Designing a minibinder for a bacterial PadR regulator

The surface this binder covers is largely helical, with flanking loops, and mixes tyrosines and small hydrophobic side chains with positively charged lysines and arginines. It belongs to a bacterial transcription regulator PadR N-terminal domain-containing protein. All structures and outcomes here come from model predictions, and none from experiment.

Target: MKSITRQEEQILLAIHNLGDEAYLITVREKIKDFTGKYFSVGTIYAPLNRLDKLGYLETYYGDANAIRGGKAKKFYRITKQGYDALAEIKEQHDMMWQGLAIPKI

Starting 92-residue binder: SALEEAKRILERLKAQGKLGIMEDYFRDAENPENKRRFTALAAENGYSDPDEFLVDLNVAAEAVDPKLAARRKRGAEEAAEGERRRERRRQQ

In silico complex, binder last:
């Protein structure tokens, strides 16, 4: 599996949480909801394109959300390989956090 | 269809010499002048949200204008490279 950035991980998680409503604008909004971070449209295209090239995303033109005018929208769906990548990251994260007691006063 | 409408708008902007307004906003949407100009252009074309307008135009460009699509891809790669360079500096 190719290494992905934290930004790319956040994008995959956003797409998962959006279901059939995941296109660039909704993905950006979901990431902002999760993290408070804002992306311009121009800056989020590169990580989306890379995740697609890695086979962690697939794209389709959406009748699935016709209320939003979905025929013009390029929707994203996370693939099995994308879920496998997330599972590996979560396993590594859980190992690194194991046993951490964050000090409190 | 929404895709066919976006294609017609893109062709009209190209004929009017206004693609530069779109390209400026794509490269730097935080620039207030770029944002103002493209927001006005979006409103003229029925979009209250300039980012929705830009996304629809990019889908249309992928369908009909490979030179414009290539410029967008290169711009996105440049933005990503800049972010990677900033990340490397933070780690040194």
């Amino acid at each position: 599996m190719k290494s992905i950035t934290r930004q790319e991980e956040q994008i995959l998680l956003a797409i998962h949480n959006l279901g059939d409503e995941a296109y660039l604008i909704t993905v950006r909004e979901k990431i902002k909801d999760f993290t408070g971070k804002y992306f311009s449209v121009g800056t989020i295209y590169a990580p989306l394109n890379r995740l697609d090239k890695l086979g962690y995303l697939e794209t389709y033109y959406g009748d699935a959300n016709a209320i939003r005018g979905g025929k013009a929208k390029k929707f994203y769906r996370i693939t099995k390989q994308g879920y496998d990548a997330l599972a590996e990251i979560k396993e590594q994260h859980d190992m690194m956090w194991q046993g951490l007691a964050i000090p409190k006063i | 269809s929404a895709l066919e409408e976006a294609k017609r708008i893109l062709e009209r902007l190209k004929a009017q010499g206004k693609l530069g307004i779109m390209e400026d906003y794509f490269r730097d949407a935080e620039n207030p002048e770029n944002k103002r100009r493209f927001t006005a252009l979006a409103a003229e074309n029925g979009y209250s949200d300039p980012d929705e307008f830009l996304v629809d135009l990019n889908v249309a460009a992928e369908a009909v204008d490979p030179k414009l699509a290539a410029r967008r891809k290169r711009g996105a790669e440049e933005a990503a490279e800049g972010e990677r360079r900033r990340e490397r500096r933070r780690q040194q």

Each round mutates the reference, the best design so far, and is compared with it. Residues belong to the binder unless marked as the target's.

Q: Do Ala2Val, Ala29Gln and Asp51Tyr weaken or strengthen the grip? Ala2 rests on target Ala72, loop residue Ala29 grazes target Ser40, and Asp51 in helix 4 forms a salt bridge with target Arg28.

A: They are predicted to weaken it greatly, leaving no reliable binding pose. Tyrosine cannot supply the charge that pairs with arginine, though any of the mutations could contribute.

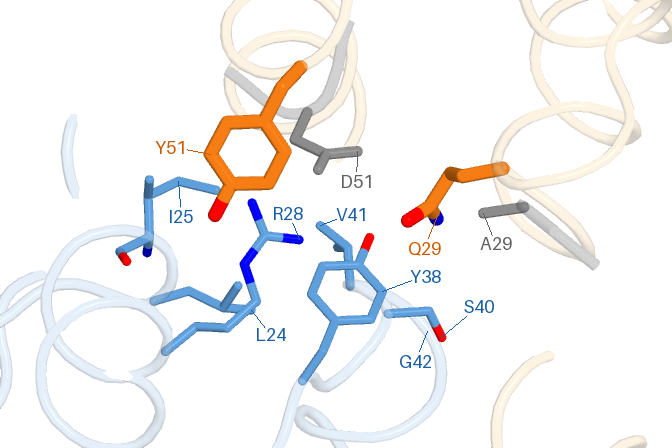
Asp51Tyr and Ala29Gln overlaid on the earlier pose near target Arg28 and Ser40, with old side chains gray, new ones orange and target residues blue. Throughout, dashed lines are the polar contacts of just the one model drawn; the text follows the consensus of the predictions, so the two can differ.

Q: How do Phe26Met and Gly75Leu change affinity? Phe26 in helix 2 lies against target Gly42 and Tyr45, while Gly75 in helix 5 has no lasting contact.

A: They raise predicted affinity greatly, giving a new reference. Met26 keeps only the Tyr45 contact, Tyr25 reaches target Val41, and Glu62 gains a hydrogen bond to target Tyr61. Leu75 makes no lasting contact but may stiffen its helix. Neither mutation can be credited alone.

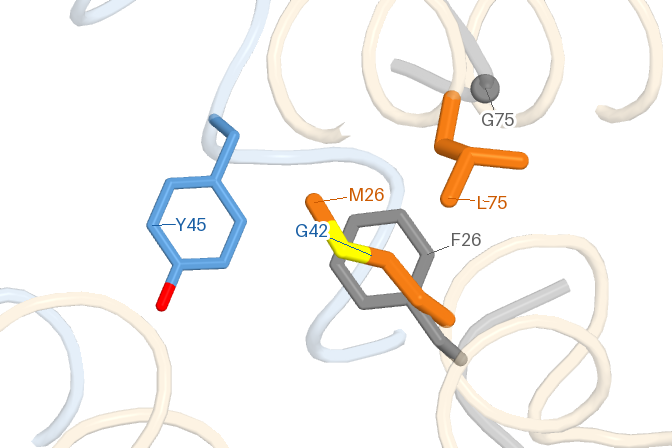
Phe26Met and Gly75Leu, with target Gly42 and Tyr45.

Q: Is binding increased, decreased or unchanged by Gly20Pro, Val59Pro and Ala70Arg? Only Val59, in helix 4, steadily touches the target, at its Tyr61.

A: Sharply decreased in the prediction, with no dependable pose. Proline lacks the backbone hydrogen bond donor that helices rely on, so helices 2 and 4 may be distorted.

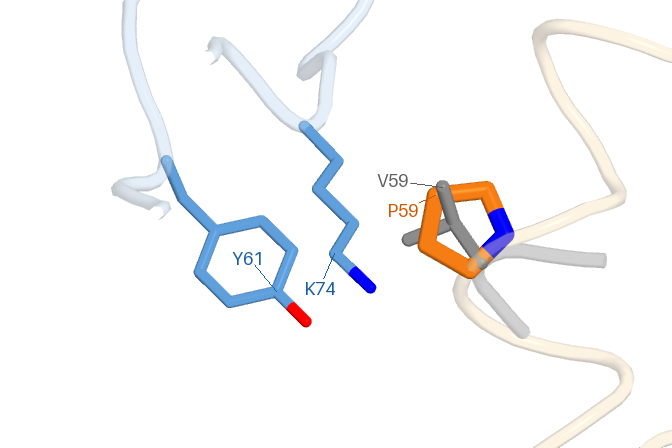
Val59Pro overlaid on the earlier pose, with target Tyr61 and Lys74.

Q: What would you anticipate from Asp24Asn and Ala80Glu? Asp24 has no regular contact, and Ala80 in helix 5 brushes target Thr43 and Ala46.

A: A predicted improvement, and this becomes the reference. Glu80 rests on target Ala46 and forms a salt bridge with target Arg50. That charge pair is the likeliest cause, although Asn24, still out of contact, is not tested separately.

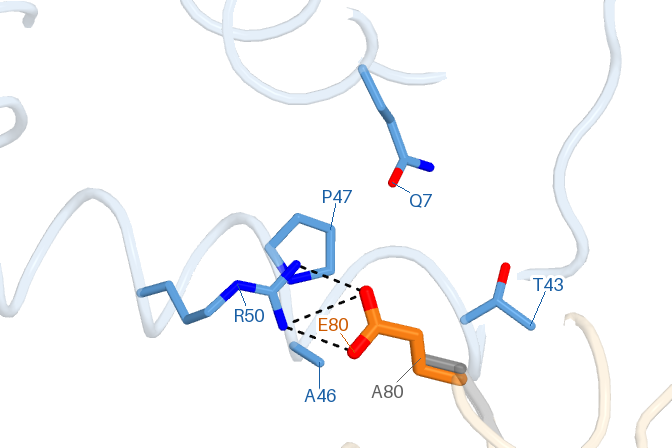
Ala80Glu, with target Thr43, Ala46 and Arg50.

Q: Tighter or looser binding after Tyr25His and Leu54Asn? Both original residues press against target Val41.

A: Much looser, the model predicts. His25 loses the valine, Asn54 still touches it, and Asn58 loses its hydrogen bond to target Tyr45. Smaller, more polar side chains probably cover this hydrophobic spot poorly.

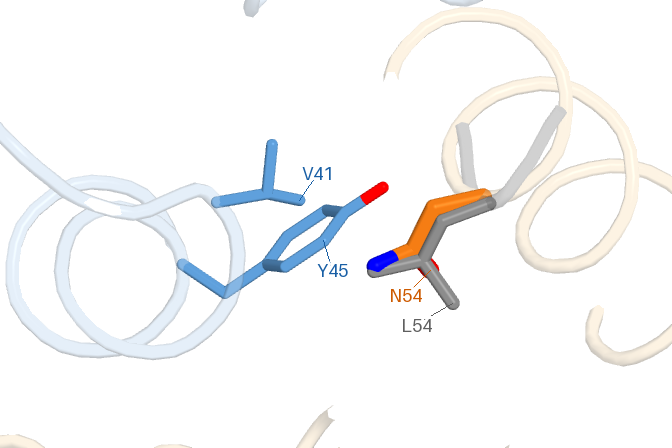
Leu54Asn, with target Val41 and Tyr45.

Q: Which way does binding move with Glu62Met and Ala79Phe? Glu62 in helix 4 bonds to target Tyr61 and Lys74, and Ala79 in helix 5 sits against target Gly42 and Thr43.

A: Steeply downward in the prediction. The binder adopts another pose, with Met62 on target Tyr45 and Ala46, and Phe79 on target Ser40 and Gly42. Lost polar bonds, added bulk or both may displace it.

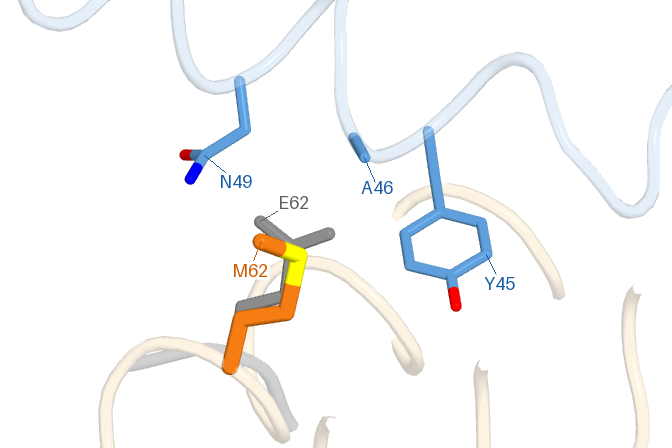
Glu62Met, with the old binder overlaid on the new pose, near target Tyr45 and Ala46.

Q: Do Glu30Asp and Asp51Pro strengthen or weaken the grip? Loop residue Glu30 touches target Ser40, and Asp51 pairs with target Arg28.

A: They weaken the modelled grip severely, and no trustworthy pose emerges. Losing the Arg28 salt bridge is again a plausible cause.

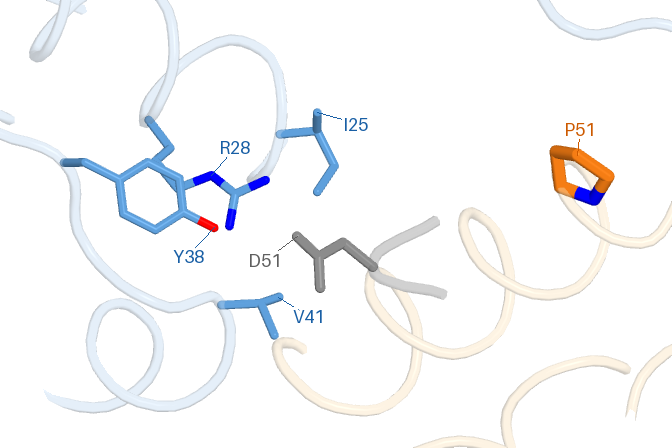
Asp51Pro overlaid on the earlier pose, with target Arg28 and Val41.

Q: What do Glu52Leu and Lys73Asn do to affinity? Glu52 in helix 4 bonds to target Tyr23 and Lys73, while the binder's own Lys73 skims target Asn49.

A: They lower computed affinity greatly. Asn73 gains a hydrogen bond to target Asn49, but Leu52 only grazes target Ile25 and Lys71. Leucine cannot replace glutamate's polar bonds, which probably outweighs the gain.

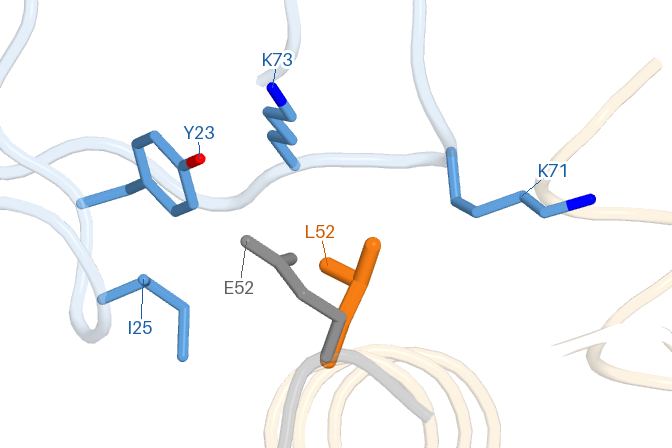
Glu52Leu, with target Tyr23, Ile25, Lys71 and Lys73.

Q: How would you classify the effect of Asp56Ser, Ala79Lys and Glu80Tyr? Asp56 in helix 4 pairs with target Lys73, Ala79 meets target Gly42 and Thr43, and Glu80 pairs with target Arg50.

A: Predicted binding is much decreased. Ser56 bonds to the backbone of target Ala72, Lys79 touches target Thr43, and Tyr80 bonds to target Glu8. Losing the Arg50 salt bridge while adding positive charge may be the cost.

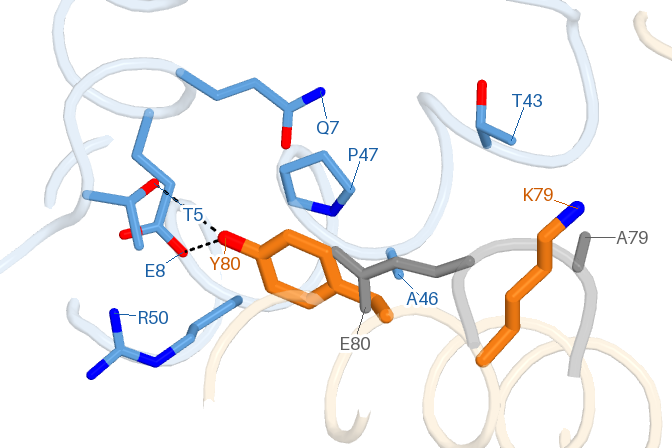
Glu80Tyr and Ala79Lys, with target Glu8, Thr43 and Arg50.

Q: If you tried Tyr47Ser, Asp51Phe and Glu52Tyr, what would you expect? Loop residue Tyr47 leans on target Lys71, while Asp51 and Glu52 pair with target Arg28 and Lys73.

A: A large predicted decline, without a credible pose. Removing both acids probably spoils the match to this positive surface.

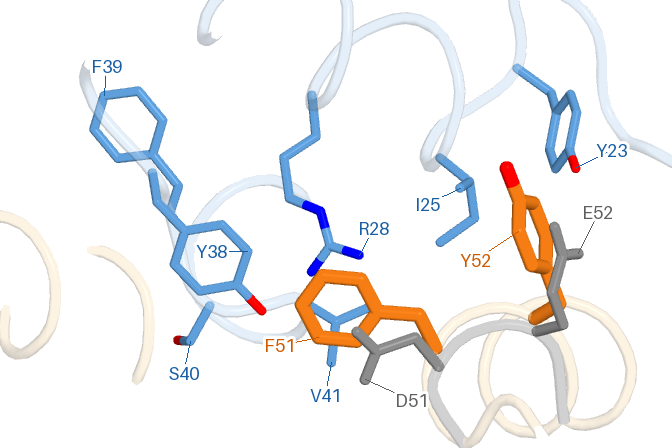
Glu52Tyr and Asp51Phe overlaid on the earlier pose, with target Tyr23 and Arg28.

Q: Tighter or looser after Met26Leu, Asp56Ser and Pro66Ala? Met26 touches target Tyr45, Asp56 pairs with target Lys73, and Pro66 in helix 5 has no lasting contact.

A: Far looser, by prediction. Leu26 just brushes target Gly42, Ser56 bonds to the backbone of target Ala72, and both salt bridges to target Lys73 disappear. Ala66 stays out of contact, though losing proline could alter the binder's shape.

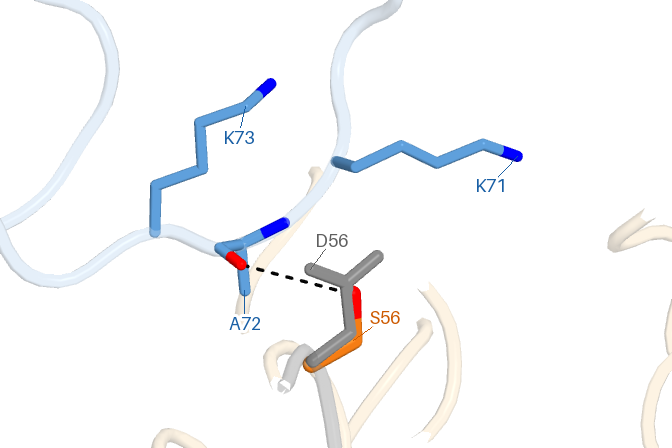
Asp56Ser, with target Lys71, Ala72 and Lys73.

Q: In which direction do Met26Leu, Asp56Ser and Arg72Leu shift binding? Met26 and Asp56 start as before, and Arg72 in helix 5 has no steady target partner.

A: Upward in the prediction, making this the reference. Ser56 again bonds to the target backbone, Val59 gains contact with target Ala72 and Lys73, and Leu72 has no lasting contact. The shared mutations also occur in the previous round, so the difference lies in keeping Pro66, gaining Leu72 or both. The contacts do not settle why, though shedding positive charge may help.

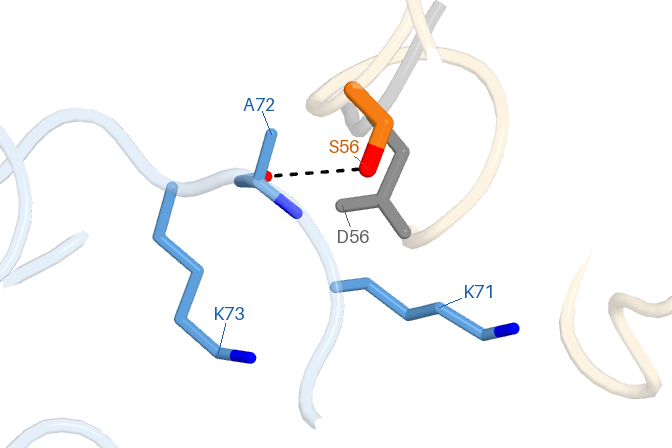
Asp56Ser, with target Lys71, Ala72 and Lys73.

Q: Do Asn58Leu and Val59Ala weaken or strengthen the grip? Asn58 lies on target Tyr45, and Val59 on target Tyr61 and Ala72 through Lys74.

A: Neither: the predicted grip is essentially unchanged, and the reference stays. Leu58 keeps the Tyr45 contact, while Ala59 retains only Tyr61. Both positions may be tolerant, or the effects may cancel.

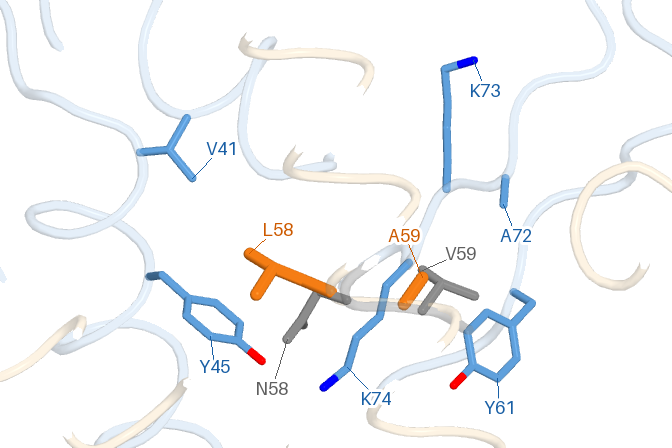
Val59Ala and Asn58Leu, with target Tyr45, Tyr61 and Lys74.

Q: How do Ala76Val and Glu83Asp affect affinity? In helix 5, Ala76 meets target Tyr45 and Ala46, and Glu83 meets target Thr43.

A: They lower predicted affinity. Both keep their partners, so contacts do not explain it. Valine and aspartate are poorer helix formers than the residues they replace, which may matter.

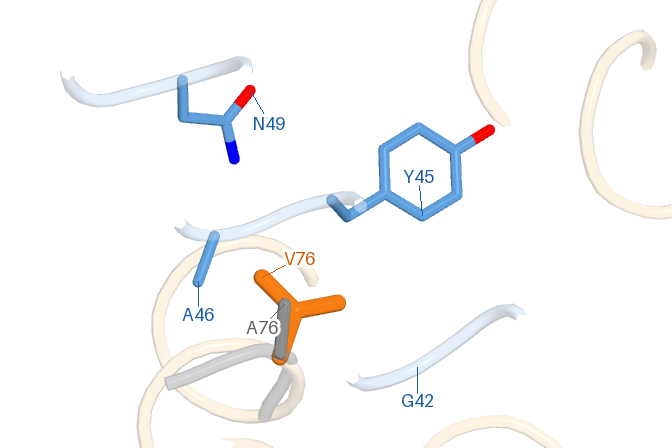
Ala76Val, with target Tyr45 and Ala46.

Q: Do Ser56Trp and Lys73Ser leave binding increased, decreased or unchanged? Ser56 bonds to the backbone of target Ala72, and binder Lys73 rests on target Asn49.

A: Greatly decreased, as modelled. Trp56 lies on target Tyr61 instead, Ser73 hardly reaches target Asn49, and Glu52 loses target Tyr23. The large ring may push helix 4 out of place.

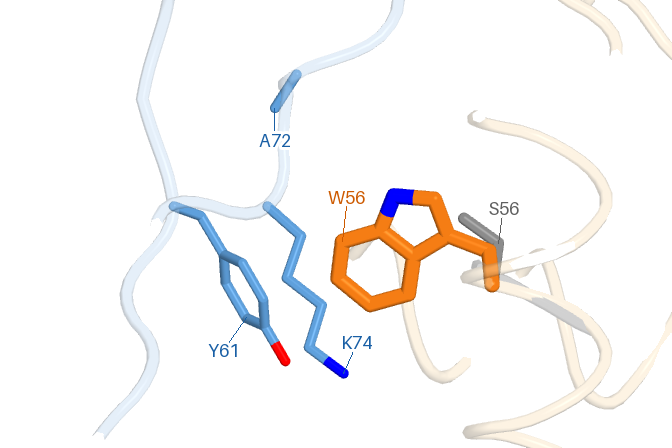
Ser56Trp, with the old binder overlaid on the new pose, near target Tyr61 and Ala72.

Q: What would you anticipate from Asp51Asn and Glu62Tyr? The original acids form salt bridges with target Arg28 and Lys74, respectively.

A: A steep predicted decline, with no reliable pose. Asparagine keeps aspartate's shape without its charge, hinting that charge matters, but Tyr62 could also be responsible.

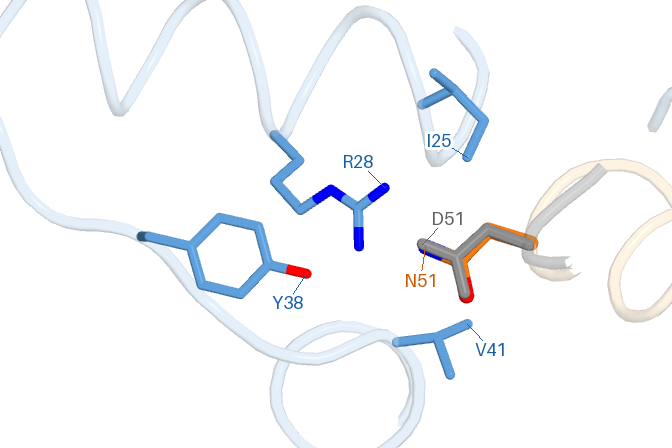
Asp51Asn overlaid on the earlier pose, with target Arg28 and Val41.

Q: Tighter or looser with Asp51Asn, Glu62His and Glu80Asp? These positions pair with target Arg28, Lys74 and Arg50, respectively.

A: Much looser in the model, which finds no convincing pose. Neutralizing two acids and shortening another probably undermines the salt bridges.

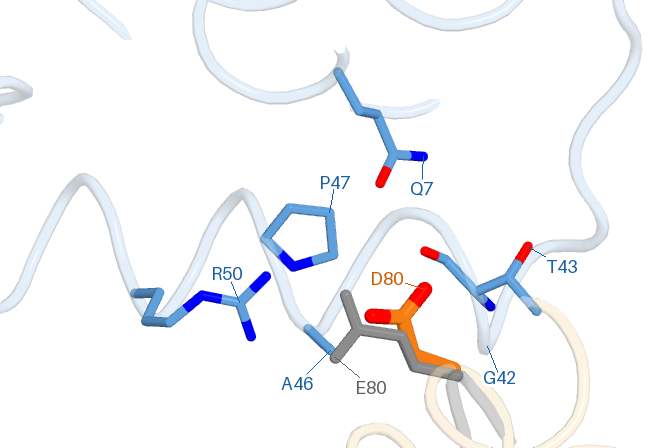
Glu80Asp overlaid on the earlier pose, with target Ala46 and Arg50.

Q: Which way does binding go with Ala2Val and Glu62Tyr? Ala2 in helix 1 touches target Lys71 and Ala72, and Glu62 bonds to target Tyr61 and Lys74.

A: Sharply downward by prediction, with no dependable pose even though Asp51 is intact. Losing Glu62's charge is a likely cause, but Val2 may also crowd the target loop.

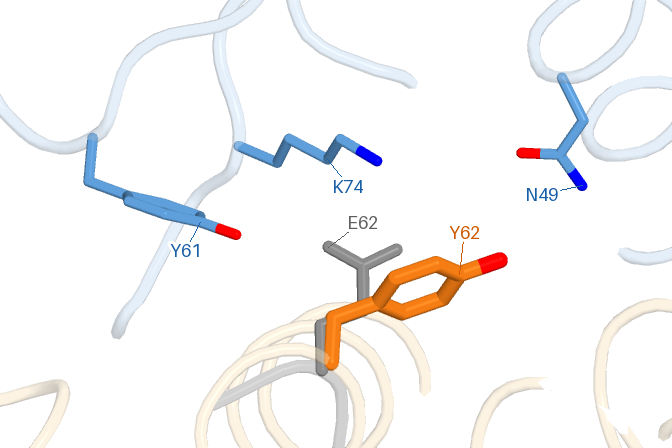
Glu62Tyr overlaid on the earlier pose, with target Tyr61 and Lys74.

The best design overall comes from round 12 and carries Asp24Asn, Phe26Leu, Asp56Ser, Arg72Leu, Gly75Leu and Ala80Glu. Its interface is confidently modelled, and it is predicted to bind far better than the start.

Final binder: SALEEAKRILERLKAQGKLGIMENYLRDAENPENKRRFTALAAENGYSDPDEFLVSLNVAAEAVDPKLAARLKRLAEEAEEGERRRERRRQQ

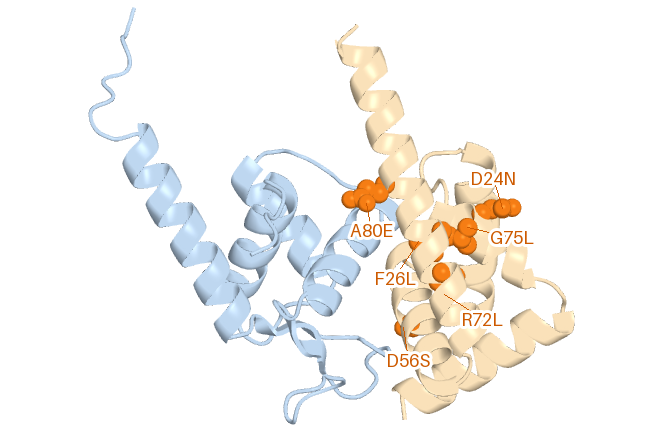
The final complex, with the target pale blue, the binder pale orange and side chains that differ from the start as orange spheres.

The predictions favor acidic side chains on helices 4 and 5: Asp51 for target Arg28, Glu52 for target Tyr23, Glu62 for target Tyr61 and Lys74, and Glu80 for target Arg50. Every variant replacing one of these fares far worse, though always alongside other mutations. Asp56 is an acid that can be spared, with serine bonding to the target backbone instead.

They also favor hydrophobic cover, with Tyr25 and Leu54 on target Val41 and Val55 on target Leu24 and Ile25, and small residues at positions 2, 56, 76 and 79. Positions 58 and 59, facing target Tyr45 and Tyr61, accept leucine and alanine together. The changes to avoid are neutralizing the key acids, adding bulk where small residues meet the target, and putting proline into helix 4.